# Supplementary Note: Sequence changes in a nanobody against the bacterial ribosomal protein bL21

The target is bL21, a protein of the large ribosomal subunit in bacteria. The site is a chemical patchwork: exposed strands carry aliphatic and aromatic side chains beside lysine, arginine, glutamine and threonine. A binder has to cover the greasy parts without stranding the polar and charged ones. The binder here is a nanobody, a single antibody domain that makes contact mainly through three loops, CDR1 to CDR3.

Target sequence (bL21): MAYAVFKTGGKQYRVQAGDTIDVEKLSADVDSEVSFDEVLLVNDGSSTKVGAPVVDGATVKAKVVDQFRGKKVIAFKFKRRQGYHKTKGSRRHMTKLEITSIG

Starting nanobody: QVQLQESGGGLVQAGDSLRLSCAASGRTSSIFYMGWFRQAPGKEREFVAGINWDDGRPHYADFVKGRFTISRDNVKNTVYLQMNSLKPEDTAVYYCAALADEEDSGGGVAAWYWGQGTQVTVSS

Folding the sequences together gives this model.
């Protein structure tokens, strides 16, 4: 079963063609294609190429499916005055990708 | 979330053999690839050998040329590197490494985990 591991937005993703993943926001329009060159490992179903640090010539291509805001990330902040608590939530800007090819 | 512990390094003569071991603990069910890298002084870390955890198929760097054999015990989540016909150029710190899916299966996020390394020194 073929898969690749690539890096974007400070995280690494194991993907197969047809997978849908959510990554840190990319500046691309919905329905456009993006490609990723920081490919750390490619398993083609019979052999594995491992990067040092990246696999030369390998890419992961994806279609942008959606631009959205992800799950709320809550940061607790306490004011020094007694009896006051303020909870701030923020939502990360995310891009949903459909993986179209690996390798 | 995954811890790796290497053992088996040491000082040997050219032509000798060593067997390295690396045991994984923690969230070992998330591991999908495991293997060995090495780094000699003043050089970049380089891949040596690895095993795809799905099918147990090994892969070797070209410089190995049949001298090293990687194997595993998938019940114990342990990989072994049998190093035969050692040469002085094999002198390096050998690092165990594993790729594992992050806490939630699916969604795709993965990470490399690294051991502390074990020194192999081959004297002529």
């Amino acid at each position: 079963m073929a898969y690749a591991v690539f890096k974007t937005g400070g995280k690494q993703y194991r993907v197969q063609a047809g997978d849908t993943i959510d990554v840190e926001k990319l500046s691309a329009d919905v329905d456009s294609e993006v490609s990723f060159d920081e490919v750390l490992l490619v398993n083609d179903g019979s052999s594995t190429k491992v990067g040092a640090p990246v696999v030369d010539g390998a890419t992961v291509k994806a279609k942008v499916v959606d631009q959205f805001r992800g799950k709320k990330v809550i940061a607790f902040k306490f004011k020094r005055r007694q009896g006051y608590h303020k909870t701030k939530g923020s939502r990360r800007h995310m891009t949903k990708l459909e993986i179209t090819s690996i390798g | 979330q995954v811890q790796l512990q290497e053992s088996g390094g040491g000082l040997v003569q050219a032509g000798d053999s060593l067997r390295l071991s690396c045991a994984a603990s923690g969230r070992t069910s998330s591991i999908f690839y495991m293997g060995w890298f090495r780094q000699a002084p003043g050089k970049e870390r380089e891949f040596v050998a690895g095993i795809n955890w799905d099918d147990g198929r090994p892969h070797y760097a070209d410089f190995v040329k049949g001298r090293f054999t990687i194997s595993r015990d998938n019940v114990k989540n342990t990989v072994y590197l049998q190093m035969n016909s050692l040469k002085p150029e094999d002198t390096a710190v050998y690092y165990c490494a594993a790729l594992a899916d992050e806490e939630d299966s699916g969604g795709g996020v993965a990470a490399w985990y690294w051991g502390q390394g074990t020194q192999v020194t081959v004297s002529s």

Structures and outcomes alike are computed, not measured: each mutation's effect is read from how a structure-prediction model rates the interface. Residues are numbered sequentially along each chain.

In the starting model, the binder's Phe32 (CDR1) lies against the target's Tyr3, Val5 and Arg14, and its Tyr33 covers Leu41, Thr48 and Val50. Framework residues Phe37 and Phe47 also meet Val50. His59 (CDR2) hydrogen-bonds to the backbone of Thr48. In CDR3, Asp101 forms a salt bridge with Arg14, Val109 rests on Tyr13, Trp112 reaches Val50, and the backbones of Gly108 and Ala110 pair with those of Arg14 and Gln12. Each design below alters the working design, meaning the best so far.

## 1. p.Gly108Trp

Outcome of p.Gly108Trp: the complex with the target is predicted to be left unchanged. In CDR3, Gly108 gives up its backbone hydrogen bond with the target's Arg14, and the new indole only grazes Tyr13. Nearby, the binder's Asp104 gains a salt bridge with Lys11, and Val109 and Ala110 pick up contacts with Lys11 and Gln12. These gains may offset the loss. The starting design remains the working design.

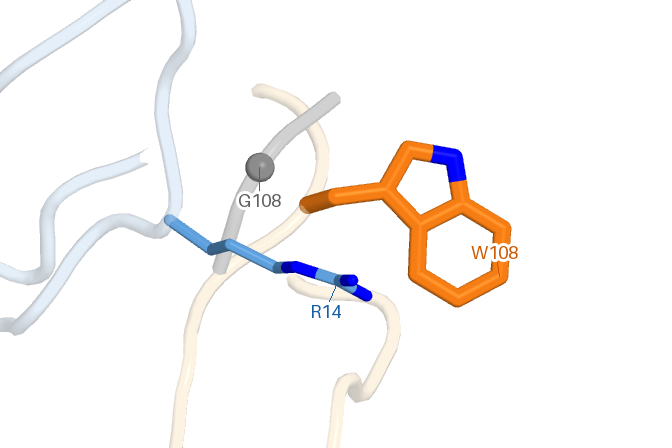
Close-up of p.Gly108Trp, with the old side chain in gray, the new one in orange and the target's Arg14 in blue. Only one of the repeated predictions is pictured each time, with dashes for its possible hydrogen bonds; the text follows the consensus of the predictions, so the two can differ.

## 2. p.Ala110Val

p.Ala110Val: binding is predicted to improve over the working design. Residue 110 sits in CDR3 and pairs backbone to backbone with the target's Gln12. That bond survives, and the larger side chain now also touches Gln12 and Tyr13. The likely reason is the extra nonpolar surface, added at no cost to the backbone pairing. Val110 is carried forward.

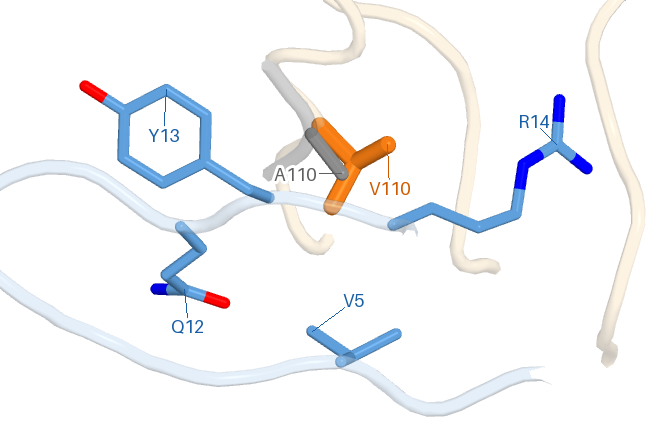
Close-up of p.Ala110Val beside the target's Val5, Gln12, Tyr13 and Arg14.

## 3. p.Asn52Asp/Gly108Tyr/Trp112Asp

p.Asn52Asp/Gly108Tyr/Trp112Asp — predicted call: much worse. In the working design, Asn52 (CDR2) lightly touches the target's Tyr3 and Asn43, Gly108 holds its backbone bond with Arg14, and Trp112 brushes Gln12. With all three mutations the model settles on no reliable placement, so there are no new contacts to read and no single mutation can be blamed. The working design stays.

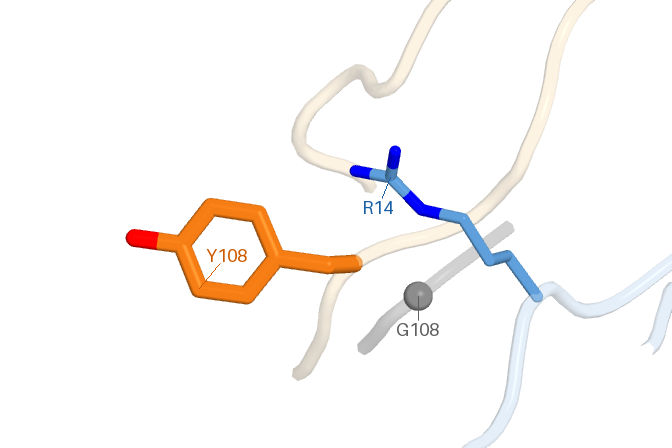
Close-up of p.Gly108Tyr near the target's Arg14, with the variant laid onto the earlier design's pose.

## 4. p.Val110Asn

Of the two, the working design and the p.Val110Asn variant, the predicted better binder of the target is the working design, by a large margin. Val110 touches the target's Gln12 and Tyr13 while its backbone pairs with Gln12. With asparagine the modelled complex loses its definition. Only this residue changes, so the loss belongs to it; a polar amide probably suits this partly nonpolar spot poorly. Val110 is kept.

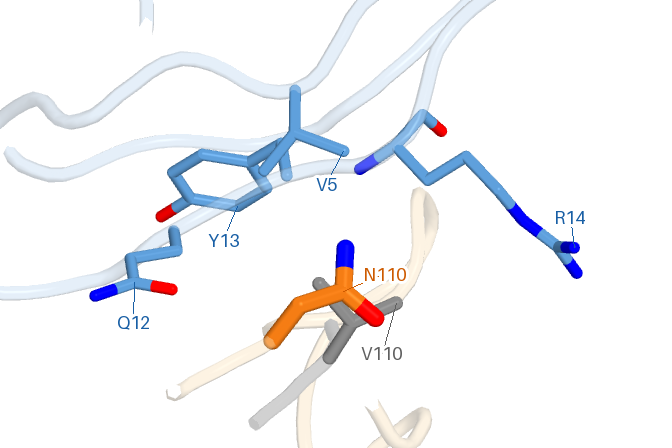
Close-up of p.Val110Asn beside the target's Val5, Gln12, Tyr13 and Arg14.

## 5. p.Tyr33Asn

Relative to the working design, p.Tyr33Asn is predicted to make the interaction with the target neither stronger nor weaker. Tyr33, in CDR1, covers the target's Leu41, Thr48 and Val50; the shorter Asn33 makes only slight contact with Tyr3, Leu41 and Thr48. Meanwhile the binder's Trp112 gains a hydrogen bond to Gln12, which may compensate. Tyr33 stays in the working design.

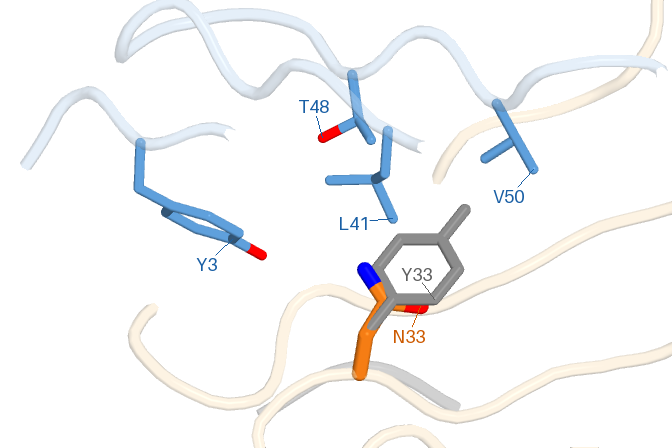
Close-up of p.Tyr33Asn beside the target's Tyr3, Leu41, Thr48 and Val50.

## 6. p.Val109Leu

Outcome of p.Val109Leu: the complex with the target is predicted to stay as it was. Val109, in CDR3, rests on the target's Tyr13. Leucine keeps that contact and adds one with Lys11. Both side chains are aliphatic and similar in size, so a small effect is unsurprising. The mutation is not carried forward.

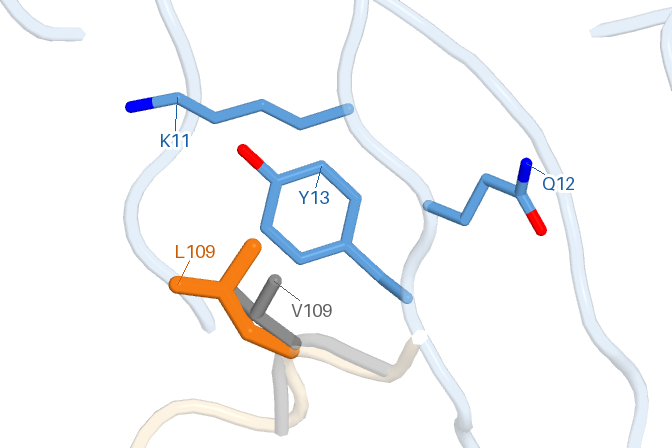
Close-up of p.Val109Leu beside the target's Lys11, Gln12 and Tyr13.

## 7. p.Tyr33Trp/Gly108Trp/Val110Gln

p.Tyr33Trp/Gly108Trp/Val110Gln: binding is predicted to deteriorate sharply versus the working design. The mutations replace Tyr33 over Leu41, Thr48 and Val50, Gly108 with its backbone bond to Arg14, and Val110 against Gln12 and Tyr13. The variant has no dependable modelled pose. Glutamine, like asparagine before it, brings an amide to position 110, which may contribute, but the three effects cannot be separated. The working design stands.

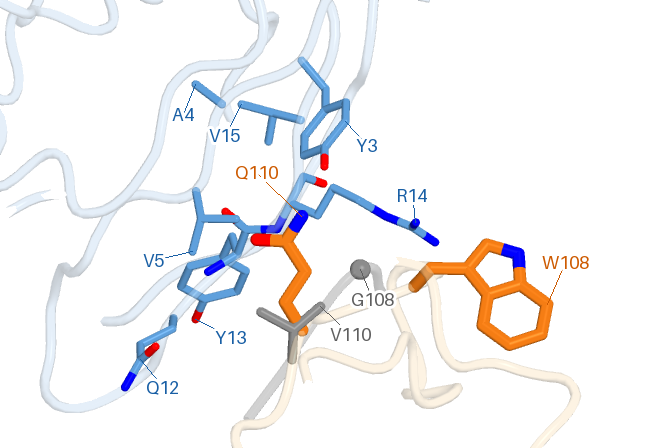
Close-up of p.Gly108Trp and p.Val110Gln near target residues 3 to 5 and 12 to 15, with the variant laid onto the earlier design's pose.

## 8. p.Glu102Asp/Gly108Tyr/Ala111Ser

p.Glu102Asp/Gly108Tyr/Ala111Ser — predicted call: better. All three residues are in CDR3. Tyr108 keeps the backbone bond with the target's Arg14 that Gly108 had, and its side chain now lies against Asp19 and Ile21. Ser111 lightly touches Gln12, while residue 102 has no steady contact before or after. Tyr108's added contact surface is the most visible candidate for the gain, though the mutations were not tested apart. All three are carried forward.

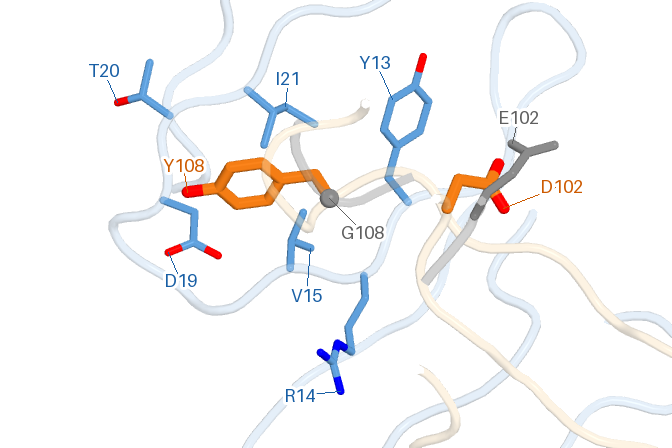
Close-up of p.Glu102Asp and p.Gly108Tyr near the target's Tyr13, Arg14, Val15, Asp19, Thr20 and Ile21.

## 9. p.Asn52Leu/Asp101Tyr/Val110Tyr

Of the two, the working design and the p.Asn52Leu/Asp101Tyr/Val110Tyr variant, the predicted better binder of the target is again the working design, and by far. Asn52 had slight contact with Tyr3 and Asn43, Asp101 with Arg14, and Val110 a firmer hold on Gln12 and Tyr13. No trustworthy pose emerges for the variant. Tyrosine may be too bulky for position 110, but the other two mutations could share the blame. None is kept.

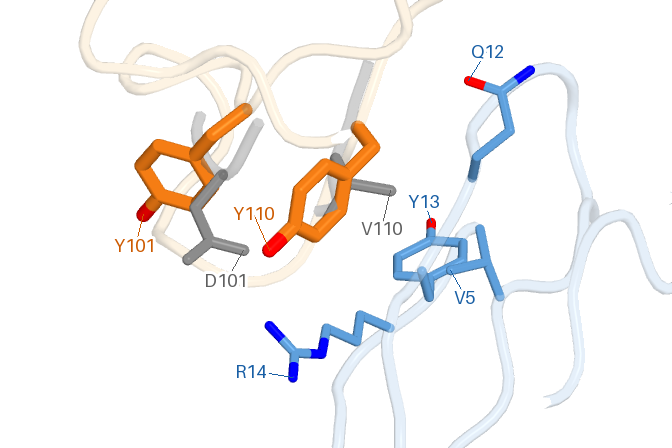
Close-up of p.Asp101Tyr and p.Val110Tyr beside the target's Val5, Gln12, Tyr13 and Arg14.

## 10. p.Phe32Leu/Leu99Val/Ser111Glu

Relative to the working design, p.Phe32Leu/Leu99Val/Ser111Glu is predicted to make the interaction with the target much weaker. Phe32 covers the target's Tyr3, Val5 and Arg14; Leu99 (CDR3) skims Val5 and Leu41; Ser111 skims Gln12. The model finds no convincing arrangement for the variant. Losing the aromatic ring at 32 is a plausible contributor, but the contacts cannot apportion the damage. The working design is unchanged.

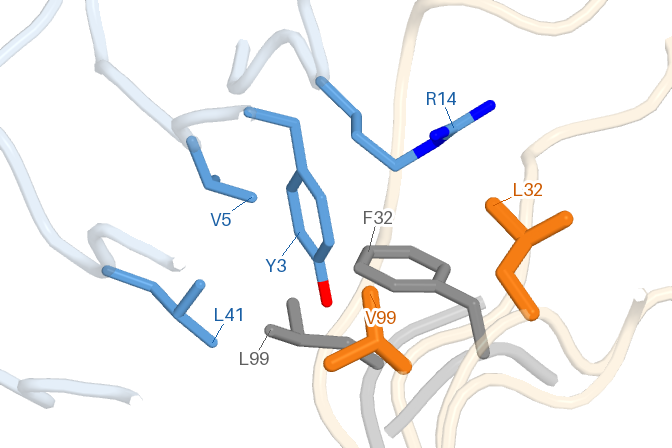
Close-up of p.Phe32Leu and p.Leu99Val beside the target's Tyr3, Val5, Arg14 and Leu41.

## 11. p.Arg57Tyr/Tyr108Gln/Val109Tyr

Outcome of p.Arg57Tyr/Tyr108Gln/Val109Tyr: the complex with the target is predicted to be destabilized. In CDR2, Tyr57 gains contact with the target's Ser46, where Arg57 had only grazed Gly45 and Ser46. Tyr109 still meets Lys11 and Tyr13. Gln108, however, loses the backbone bond with Arg14 and the contacts with Asp19 and Ile21, leaving slight touches on Tyr13 and Asp22. That loss is the clearest candidate cause, though not an isolated one. The working design stays.

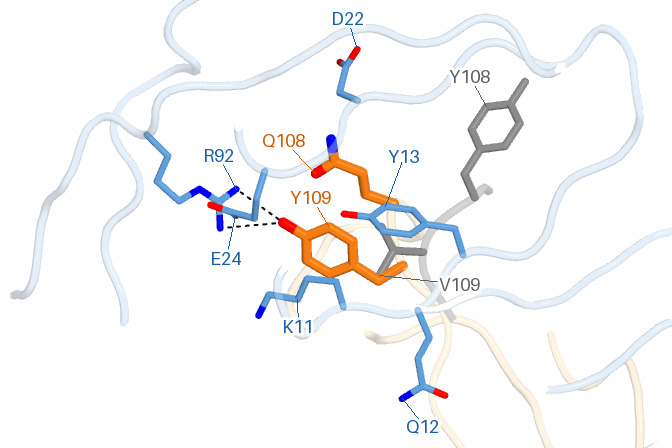
Close-up of p.Tyr108Gln and p.Val109Tyr near the target's Lys11, Gln12, Tyr13, Asp22, Glu24 and Arg92, with the old binder laid onto the new pose.

## 12. p.Tyr33Phe/Leu99Trp/Ser105Leu/Trp112Asp

p.Tyr33Phe/Leu99Trp/Ser105Leu/Trp112Asp: binding is predicted to improve over the working design. Phe33 keeps Tyr33's contacts with Leu41, Thr48 and Val50. Trp99 settles on Leu41 and hydrogen-bonds to Gln12. Leu105 (CDR3) grazes Lys11. Asp112 gives up Trp112's contact with Val50 for a hydrogen bond to Gln12, and the binder's His59 gains contact with Ser47. The new polar contacts with Gln12 may help, but credit cannot be divided. All four mutations are carried forward.

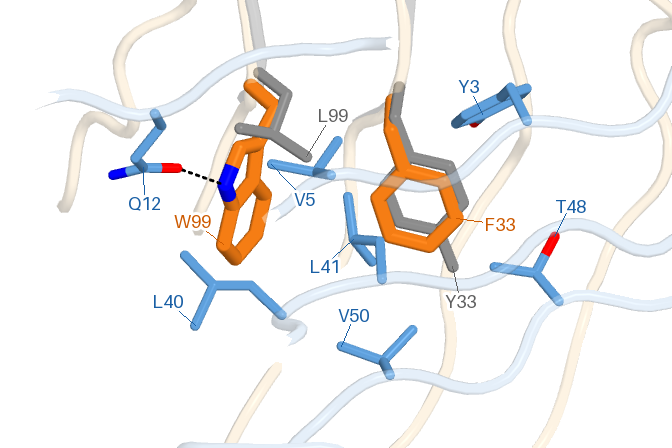
Close-up of p.Tyr33Phe and p.Leu99Trp beside the target's Tyr3, Val5, Gln12, Leu40, Leu41, Thr48 and Val50.

## 13. p.Phe33Leu/Leu105Lys/Val110Phe

p.Phe33Leu/Leu105Lys/Val110Phe — predicted call: much worse. Phe33 had covered Leu41, Thr48 and Val50, Leu105 had grazed Lys11, and Val110 had touched Gln12, Tyr13 and Arg14. The variant's pose cannot be relied on. Lys105 would bring a positive charge towards the target's Lys11, a possible problem, but the contacts do not single out a culprit. The working design remains.

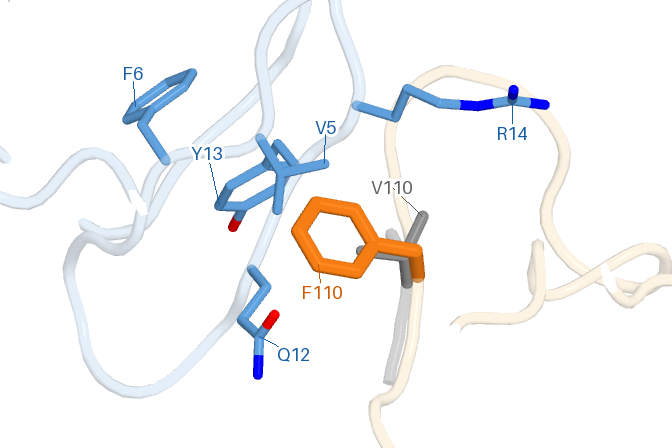
Close-up of p.Val110Phe near the target's Val5, Phe6, Gln12, Tyr13 and Arg14, with the variant laid onto the earlier design's pose.

## 14. p.Asn52Asp/Asp55Gly/Gly107Pro

Of the two, the working design and the p.Asn52Asp/Asp55Gly/Gly107Pro variant, the predicted better binder of the target is the variant. In CDR2, Asp52 hydrogen-bonds to Thr48, where Asn52 made only light contact. Residue 55 has no steady contact either way, and Pro107 (CDR3) loses a faint touch on Tyr13. Elsewhere, Arg57 now bonds to the backbone of Ser46 and Val110 reaches Val5, while the binder's Asp54 loses a salt bridge with Arg14. The new polar contacts may outweigh that loss. All three mutations are carried forward.

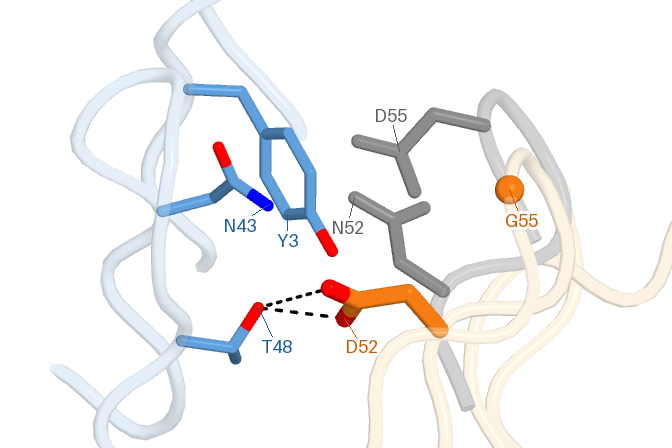
Close-up of p.Asn52Asp and p.Asp55Gly near the target's Tyr3, Asn43 and Thr48.

## 15. p.Phe33Met/Asp101Tyr/Leu105Gly/Tyr108Pro

Relative to the working design, p.Phe33Met/Asp101Tyr/Leu105Gly/Tyr108Pro is predicted to make the interaction with the target weaker. Met33 loses Val50, Tyr101 swaps a salt bridge with Arg14 for simple contact, Gly105 leaves Lys11, and Pro108 keeps its backbone bond with Arg14 but loses Asp19. Asp52's bond to Thr48 also disappears. Trp99 does gain Val50. The decline probably reflects several small losses together. The working design stays.

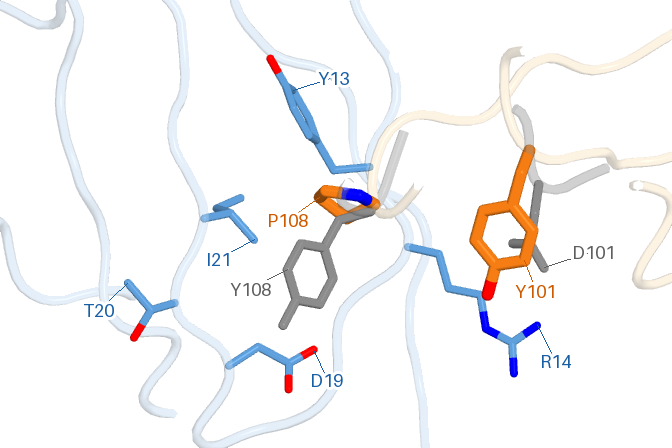
Close-up of p.Asp101Tyr and p.Tyr108Pro beside the target's Tyr13, Arg14, Asp19, Thr20 and Ile21.

## 16. p.Phe33Tyr/Arg57Met/Trp99Leu

Outcome of p.Phe33Tyr/Arg57Met/Trp99Leu: the complex with the target is predicted to be destabilized. Tyr33 retains all of Phe33's contacts. Met57 cannot replace the hydrogen bond from Arg57's side chain to the backbone of Ser46, and Leu99 loses the bond to Gln12 and most of the contact with Leu41. Lost polar contacts at 57 and 99 are the likelier cause, though untested singly. None of the mutations is kept.

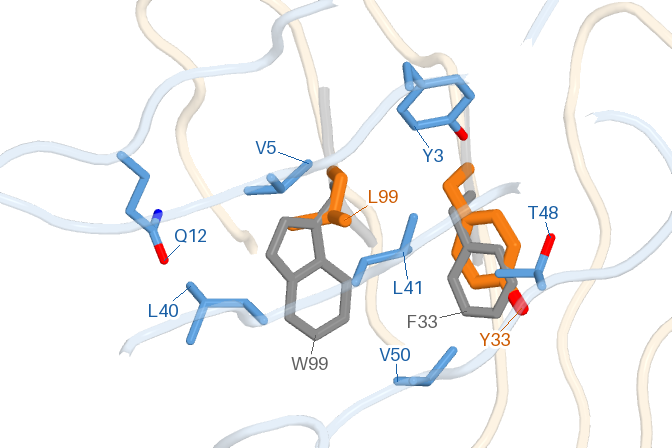
Close-up of p.Phe33Tyr and p.Trp99Leu beside the target's Tyr3, Val5, Gln12, Leu40, Leu41, Thr48 and Val50.

## 17. p.Phe32Tyr/Tyr108Asp/Asp112Trp

p.Phe32Tyr/Tyr108Asp/Asp112Trp: binding is predicted to deteriorate sharply versus the working design. Tyr32 keeps Arg14 but loses Tyr3, Val5 and Leu41. Asp108 gives up the backbone bond with Arg14 and the contact with Asp19, perhaps partly because the two acids repel. Trp112 trades a hydrogen bond to Gln12 for slight contact. New contacts with Gly45 and Lys11 do not make up the difference. The working design stands.

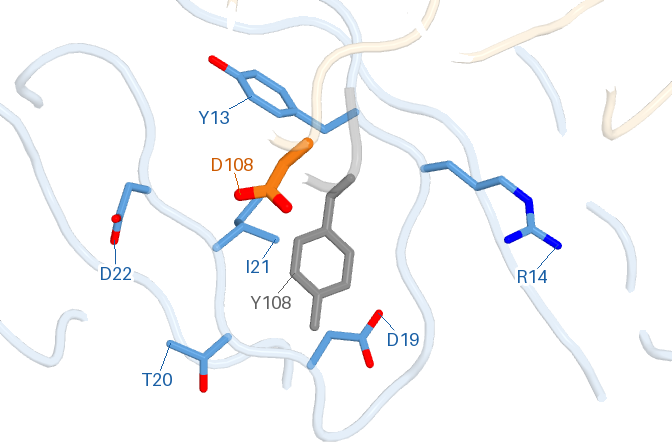
Close-up of p.Tyr108Asp beside the target's Tyr13, Arg14, Asp19, Thr20, Ile21 and Asp22.

## 18. p.Asp101Arg

p.Asp101Arg — predicted call: no difference. In CDR3, Asp101 forms a salt bridge with the target's Arg14; Arg101 instead places a like charge close to it. A penalty would be the natural guess, and the contacts do not explain its absence. The salt bridge evidently carries little weight in this prediction. Asp101 stays in the working design.

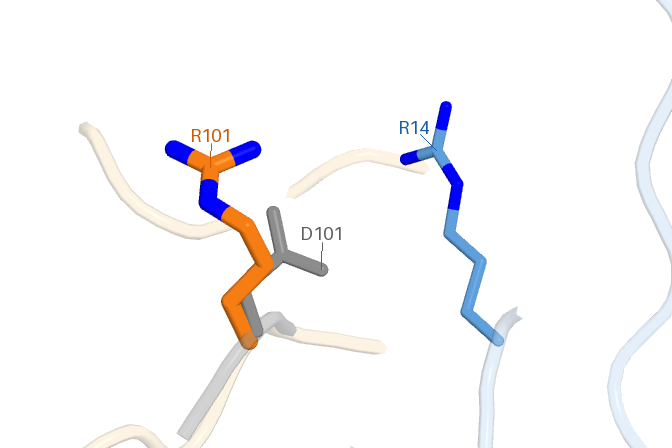
Close-up of p.Asp101Arg near the target's Arg14.

## The final design

The best design is the one reached with p.Asn52Asp/Asp55Gly/Gly107Pro, predicted to bind far better than the starting nanobody.

Final nanobody: QVQLQESGGGLVQAGDSLRLSCAASGRTSSIFFMGWFRQAPGKEREFVAGIDWDGGRPHYADFVKGRFTISRDNVKNTVYLQMNSLKPEDTAVYYCAAWADDEDLGPYVVSDYWGQGTQVTVSS

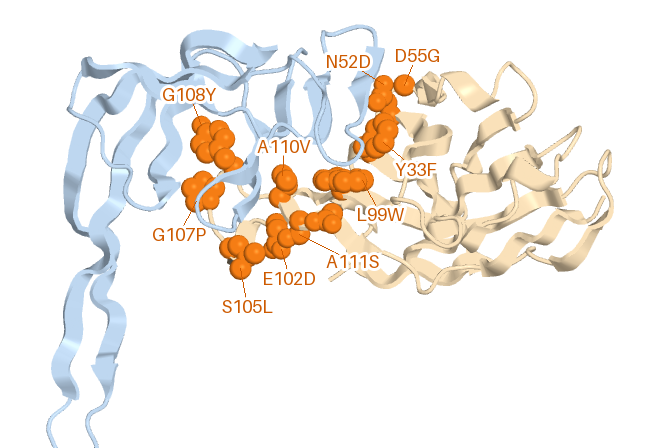
The whole final complex, with the target in pale blue, the binder in pale orange and the side chains that differ from the start as orange spheres.

## What this target wants from a binder

The predictions favor a nonpolar core edged with well-placed polar groups. The clearest lesson is at binder position 110, beside the target's Val5, Gln12, Tyr13 and Arg14: valine beats alanine and asparagine in single-mutation comparisons. Glutamine, tyrosine and phenylalanine appear only in failing combinations, so a compact aliphatic residue is the safest choice.

Phenylalanine at 32 and 33 covers Tyr3, Val5, Leu41, Thr48 and Val50. Replacements at 32 come only in losing combinations. Position 33 is less strict, since asparagine alone matched tyrosine in an earlier design. Tyrosine at 108 suits Asp19 and Ile21 while its backbone pairs with Arg14, although its first appearance was in a failing combination; glutamine, proline and aspartate there accompany losses.

Around the rim, hydrogen-bonding side chains look useful: tryptophan at 99 and aspartate at 112 for Gln12, aspartate at 52 for Thr48, and arginine at 57 for the backbone of Ser46. These rest on combined mutations, and aspartate at 52 and 112 also occurs in a failing design. Position 109 accepts valine or leucine, and the salt bridge from position 101 to Arg14 seems dispensable by itself.

The predictions advise against amides at 110, and more tentatively against bulky rings there, an acid at 108 facing Asp19, or changing several core contacts at once.